An arginine on one of the target's helices stands out at this site, offering a partner both a positive charge and a long, greasy stem. It belongs to an antitoxin from Actinomycetes, which we approach with a 73-residue minibinder.

The target: MDTNQTDHPIAEARANLSELLSAVRLLKRTYFLASRGKRQAALVPVDLGELVEQVGGPDKAAQLLRGHLTEATPTP

The starting binder: METEEEALRRAEEATERFLEALEENEDPDEIPEDVLESVADALASADDDDAVGFYIIYFGRGGRPFLLRRRRS

Co-folded model of the target and the binder:
Amino acid sequence: MDTNQTDHPIAEARANLSELLSAVRLLKRTYFLASRGKRQAALVPVDLGELVEQVGGPDKAAQLLRGHLTEATPTP
Amino acid sequence: METEEEALRRAEEATERFLEALEENEDPDEIPEDVLESVADALASADDDDAVGFYIIYFGRGGRPFLLRRRRS
Repeated sequence: MDTNQTDHPIAEARANLSELLSAVRLLKRTYFLASRGKRQAALVPVDLGELVEQVGGPDKAAQLLRGHLTEATPTP
Repeated sequence: METEEEALRRAEEATERFLEALEENEDPDEIPEDVLESVADALASADDDDAVGFYIIYFGRGGRPFLLRRRRS
């Protein structure tokens, strides 16, 4: 299994779960787990998960980040 | 008390149950809320015993993300 890829089928993730979780925990990687062409879940490092929790959940976090990206200014 | 290895193993088992539920349901957006809470509780319990080091985000019905949480405290 290629842990350098961000998207993995759920069946593959189940078969290699220890390897994926080790990469998330130790290498601070984020993985999306997908089935039927749709991302169903993500595994995220704890530091990122804590920030998502602090802002009020992943939907809120996504809103804040999208707002920031559209307001980003070029470096002076 | 529980070691870091035991906590990680418990967290892996909870993650496996979650992924199994995703595959067993005909519609992965329709996983029952009590199943999701049971998995979240297991992850929170395991993490409380010495840092499992990961979270799960579930993209449920309509694509709205839902954080399967570690323990609050």

That arginine is R14. The binder's first helix lies along it, while the binder's first strand pairs with the target's strand from Q40 to V44. Every structure here is computed, and each change in binding is a model's judgment of that variant's interface, not a measurement. Each round makes substitutions in the template, our best binder so far.

## Round 1: Positions 12, 53, 56 and 70

We begin with E12K, G53R, I56V and R70S, and get a large predicted loss. Lysine 12 gives up a hydrogen bond to target S18, arginine 53 trades a backbone bond with target V46 for packing, and the shorter valine only grazes target L43. Serine 70 gains a hydrogen bond to target E53, but the set is dropped.

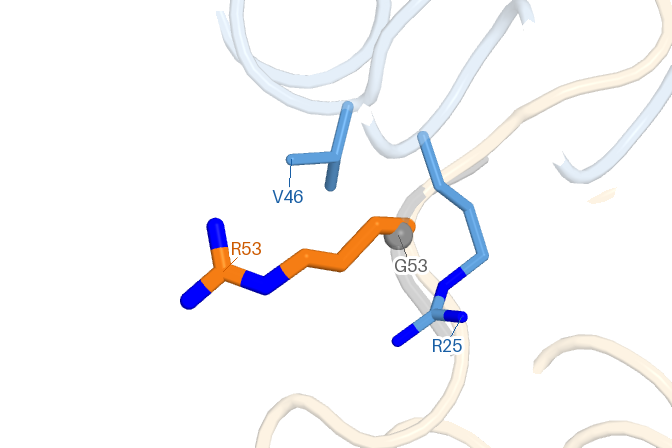
G53R beside target R25 and V46, with the old side chain gray, the new one orange and the target blue. Each close-up shows one of several predicted models, with close polar atoms joined by dashes; the text goes by what most predictions agree on, which may be fewer bonds.

## Round 2: Positions 20, 54 and 59

E20L, F54L and F59N are strongly disfavored by the calculation. Leucine 20 still meets target R14, while leucine 54 exchanges target R25 for L43. Asparagine keeps the strand's backbone bond but loses the phenylalanine's packing against target F32 and Q40 through A42, a plausible cost.

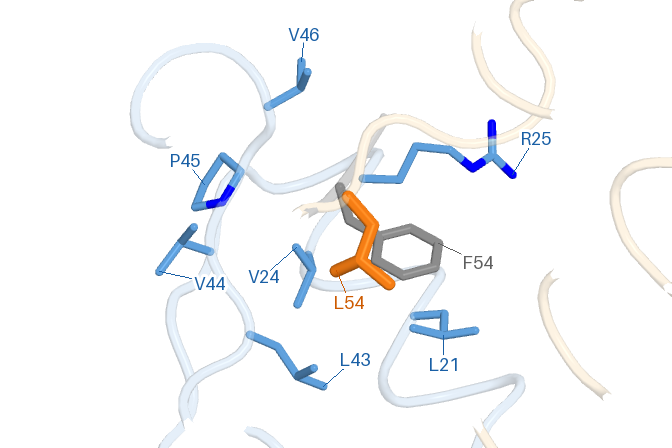
F54L among target L21, R25 and L43.

## Round 3: Positions 26, 54 and 67

With E26D, F54M and L67K, predicted affinity is far lower. The model cannot place this binder reliably, so new contacts are unknown. In the template, loop residue F54 rests against target L21 and R25, which a flexible methionine may cover less well.

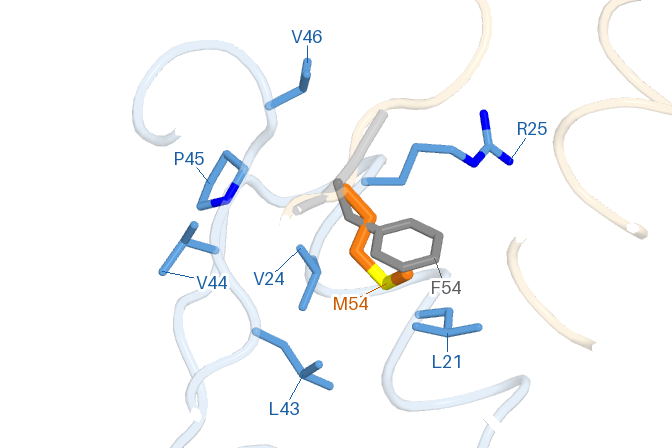
F54M near target L21 and R25.

## Round 4: Position 57

I57Y, on its own, is predicted to be advantageous. Like isoleucine, tyrosine bonds to the backbone of target A42 and lies against V44 and P58, but it adds a hydrogen bond to target E53. A ring with a polar tip seems to suit this greasy patch with an acidic rim. Elsewhere, binder E26 gains a salt bridge to target R36, and binder D29 loses one to K38. This becomes the template.

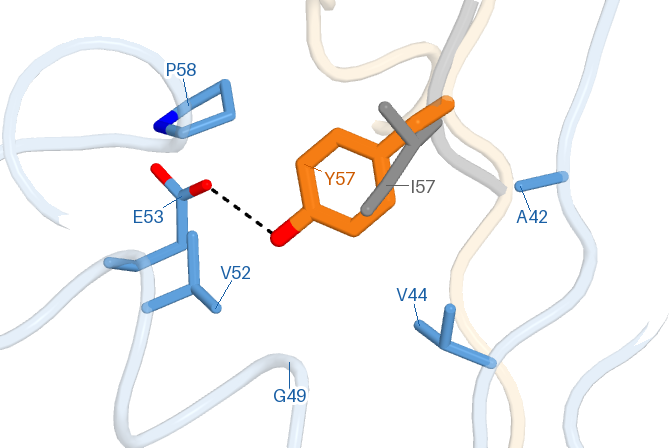
I57Y among target V44, E53 and P58.

## Round 5: Positions 23, 55 and 66

E23K, Y55M and F66Q are expected to reduce affinity sharply, and no dependable complex emerges. Binder E23 forms a salt bridge with target R14, so a lysine there could be repelled. Methionine also removes the ring lying over target V46, G49 and E50.

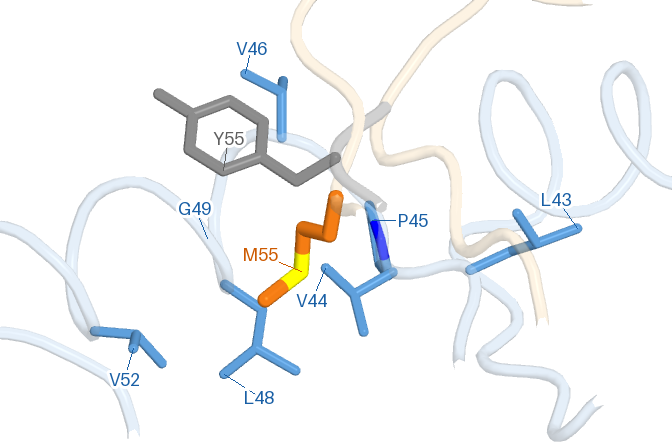
Y55M, laid onto the earlier design's pose, near target V46 and G49.

## Round 6: Positions 16, 18 and 28

Next come E16D, F18I and P28L, a heavy predicted loss. The binding mode becomes uncertain. Aspartate may be too short for the salt bridge to target R14, and isoleucine may fall short of target A41, but we cannot separate these effects.

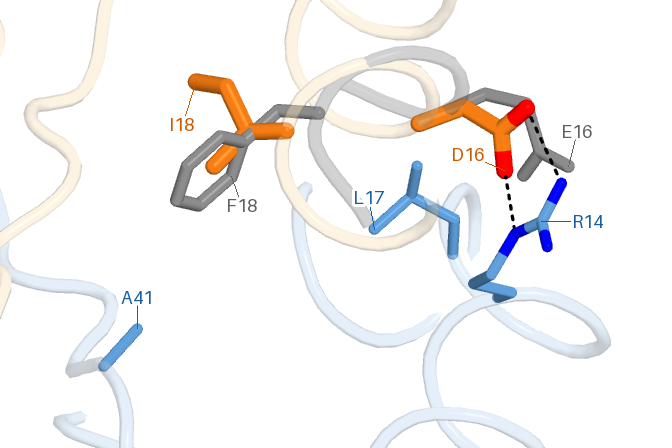
E16D and F18I with target R14, L17 and A41.

## Round 7: Position 57

Y57H alone is predicted to be severely damaging, leaving no trustworthy placement. Histidine is more polar than isoleucine and shorter than tyrosine. It may therefore cover target V44 and P58 poorly while also missing E53.

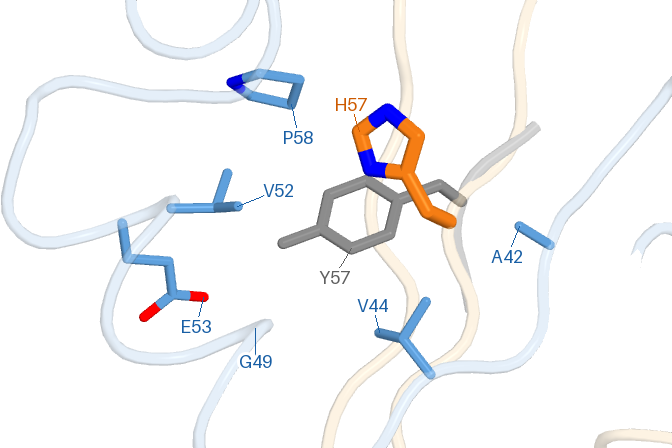
Y57H near target V44, E53 and P58.

## Round 8: Position 67

For L67F, predicted affinity falls steeply. Both side chains lean on target E53 from the binder's second strand, so the contacts do not explain the result.

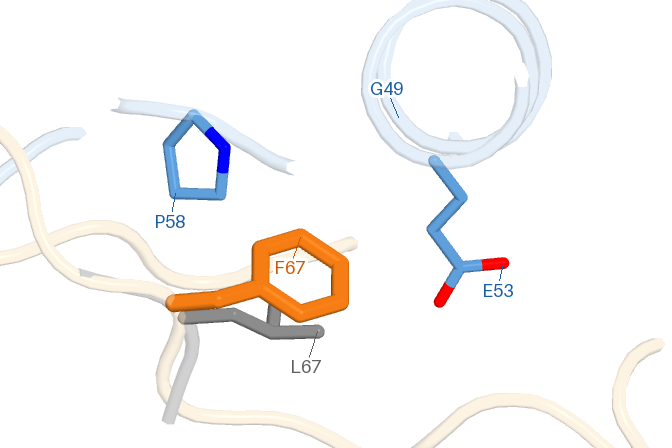
L67F beside target G49, E53 and P58.

## Round 9: Positions 16, 53, 59 and 67

The calculation strongly disfavors E16D, G53M, F59L and L67F together, and settles on no clear arrangement. Leucine 59 offers less surface to target F32 and its neighbors, but L67F was already enough for a large predicted loss.

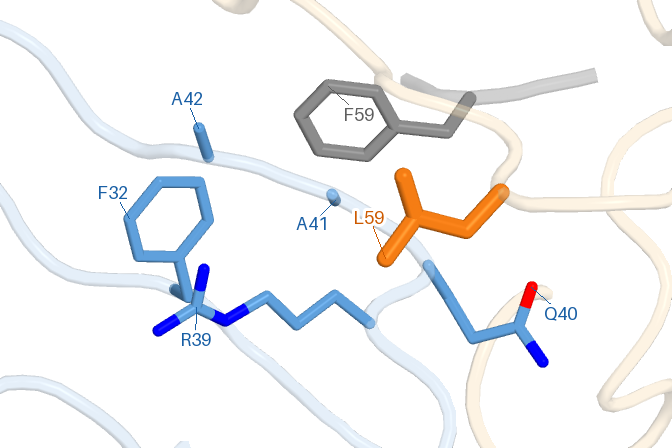
F59L, laid onto the earlier design's pose, near target F32, Q40 and A42.

## Round 10: Position 20

E20D is predicted to be tolerated, with essentially no change. Aspartate stays against target R14 and adds a salt bridge, while binder E23 stops packing there. Perhaps these changes cancel. The template keeps its glutamate.

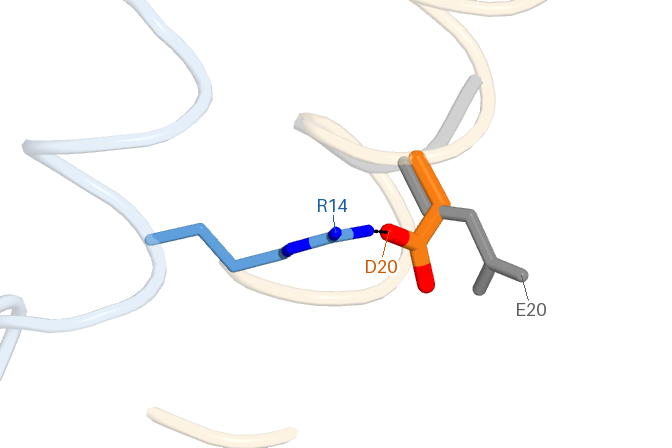
E20D next to target R14.

## Round 11: Positions 8, 28, 54 and 57

L8M, P28I, F54E and Y57F bring a large predicted loss, with the docking left unresolved. Phenylalanine 57 lacks the hydroxyl that reaches target E53, and glutamate 54 would put a charge against the greasy target L21. Either could contribute.

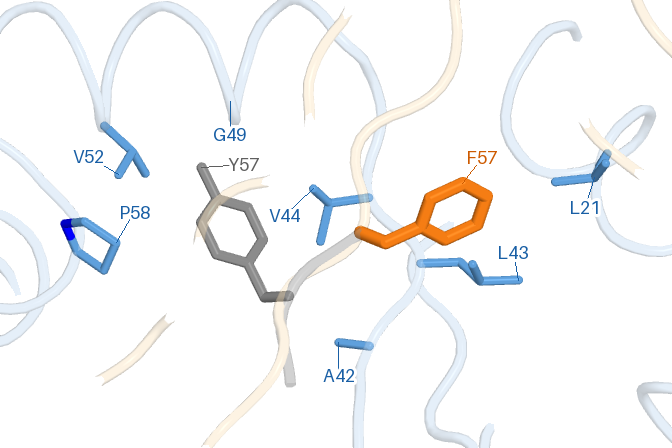
Y57F near target A42, V44 and P58.

## Round 12: Positions 18, 22, 55 and 65

Predicted affinity is lower with F18I, L22I, Y55R and P65I. Isoleucine 18 loses touch with target A41, whereas positions 22 and 65 keep their partners. Arginine 55 preserves the strand pairing and bonds to the backbone of target G49, but no longer lies against target E50. The lost packing may outweigh that new bond.

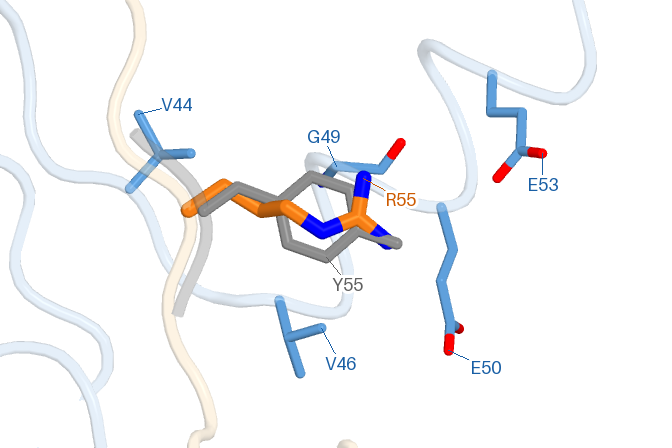
Y55R among target V46, G49 and E50.

## Round 13: Positions 18, 19 and 57

F18Y, L19F and Y57E are expected to reduce affinity greatly, and the model finds no convincing fit. Phenylalanine may crowd the leucine's niche among target I10, A13, R14 and L33. Glutamate 57 would face a like charge in target E53.

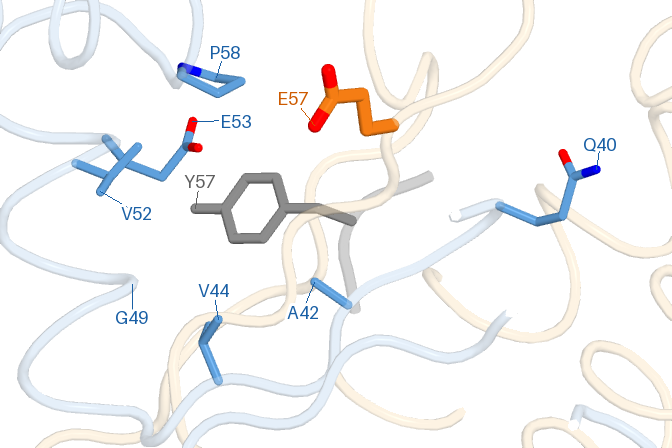
Y57E, laid onto the earlier design's pose, near target V44, E53 and P58.

## Round 14: Positions 52, 55, 57 and 58

Now take V52S, Y55F, Y57I and Y58R, predicted to be very damaging. New contacts cannot be read with confidence. Returning to isoleucine 57 removes the hydroxyl that bonds to target E53, but the starting binder docks with isoleucine, so the other substitutions probably contribute.

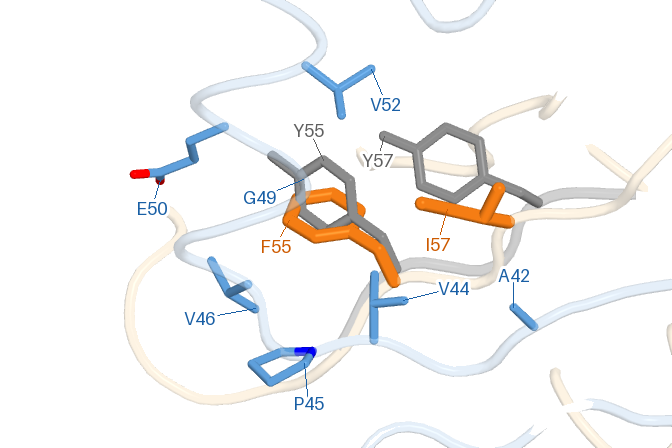
Y55F and Y57I near target V44, V46 and G49.

## Round 15: Positions 26, 54, 55 and 64

E26K, F54M, Y55L and R64A give a steep predicted loss and an ill-defined complex. They remove the binder's partners for salt bridges with target R36 and D59, along with neighboring aromatic rings, so no single cause stands out.

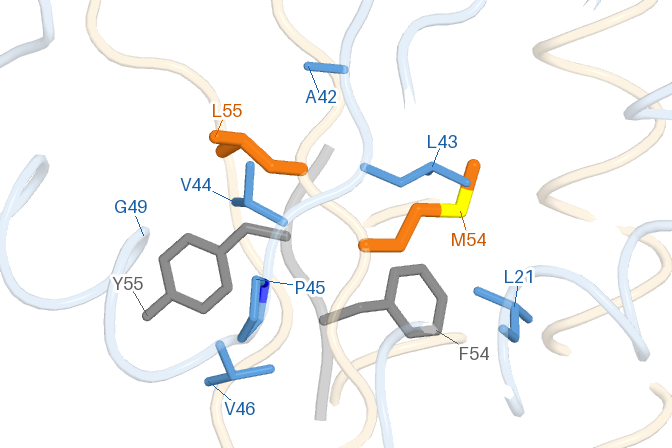
Y55L and F54M near target L21, V44 and V46.

## Round 16: Positions 8, 12, 26 and 57

L8F, E12K, E26Q and Y57H leave predicted affinity far lower, and the binder's position is in doubt. Y57H does that alone, so we learn little about the other substitutions, which sit near target R25, S18 and R36.

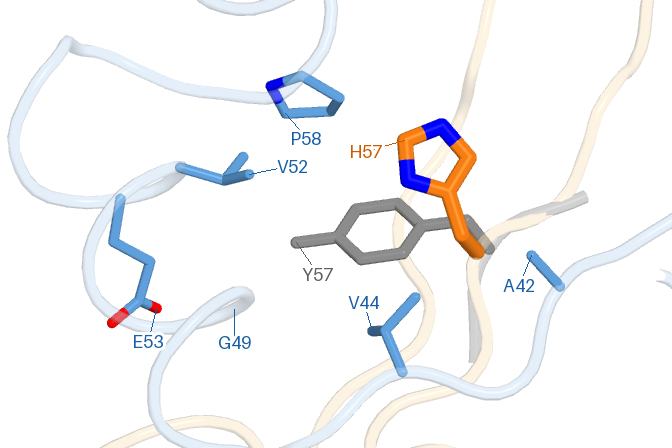
Y57H with target A42, V44, E53 and P58.

## Round 17: Positions 1, 50 and 54

M1S, D50G and F54Y are favored by the calculation. Glycine removes a binder acid that sat close to target E50, probably easing repulsion. Tyrosine keeps an aromatic ring against target L21 and R25, and position 1 makes no lasting contact either way. None is tested alone, and all enter the template.

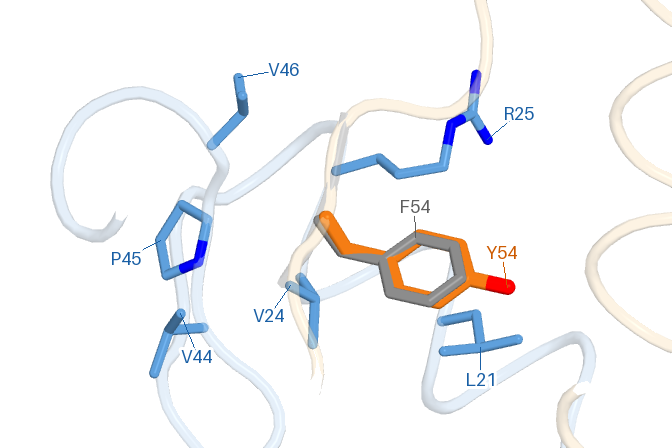
F54Y beside target L21 and R25.

## Round 18: Positions 3, 28, 49 and 60

T3S, P28A, D49V and G60D yield a predicted gain. Alanine gives up the proline's contact with target Q40, aspartate 60 only brushes target K38, and positions 3 and 49 have no steady partner. Binder G53 even loses its backbone bond to target V46. The contacts do not explain this gain, but the set is carried forward.

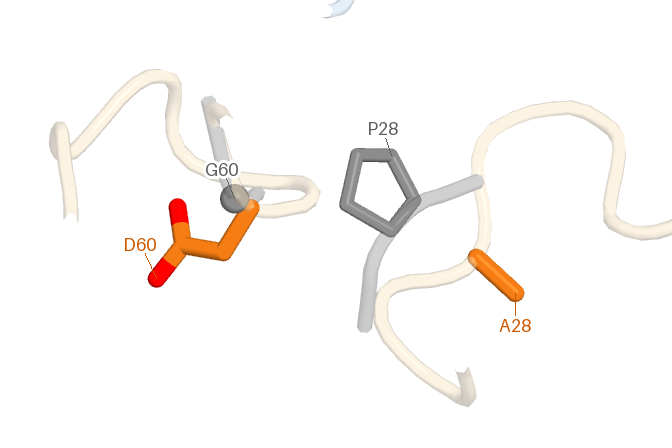
P28A and G60D, with the old binder laid onto the new pose and no target residue close enough to draw.

## What the target asks for

The best design combines I57Y with the substitutions of rounds 17 and 18. Its predicted affinity is far higher than at the start, and its interface is modelled with confidence.

The final binder: SESEEEALRRAEEATERFLEALEENEDADEIPEDVLESVADALASADDVGAVGYYIYYFDRGGRPFLLRRRRS

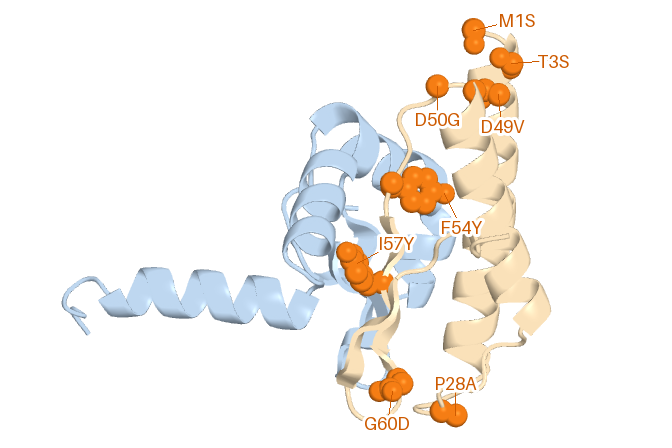
The whole final complex, with the target pale blue, the binder pale orange and side chains that differ from the start as orange spheres.

The predictions favor a binder strand that pairs with target Q40, A42 and V44 and presents aromatic side chains. The clearest case is tyrosine 57, covering target V44 and P58 while bonding to E53. With less direct evidence, they favor phenylalanine 59 against target F32, tyrosine 55 over target V46 and G49, and a ring at 54 against target L21 and R25.

On the binder's helix, the favored designs surround target R14 with acids at 16, 20 and 23, and either glutamate or aspartate serves at 20. They keep F18, L19 and L22 as greasy partners for target A41, L33 and I10.

Above all, the predictions argue against histidine at 57 and phenylalanine in place of leucine 67. More tentatively, since the evidence comes from combined substitutions, they disfavor losing the aromatic rings, placing a positive charge opposite target R14, and leaving an acid beside target E50.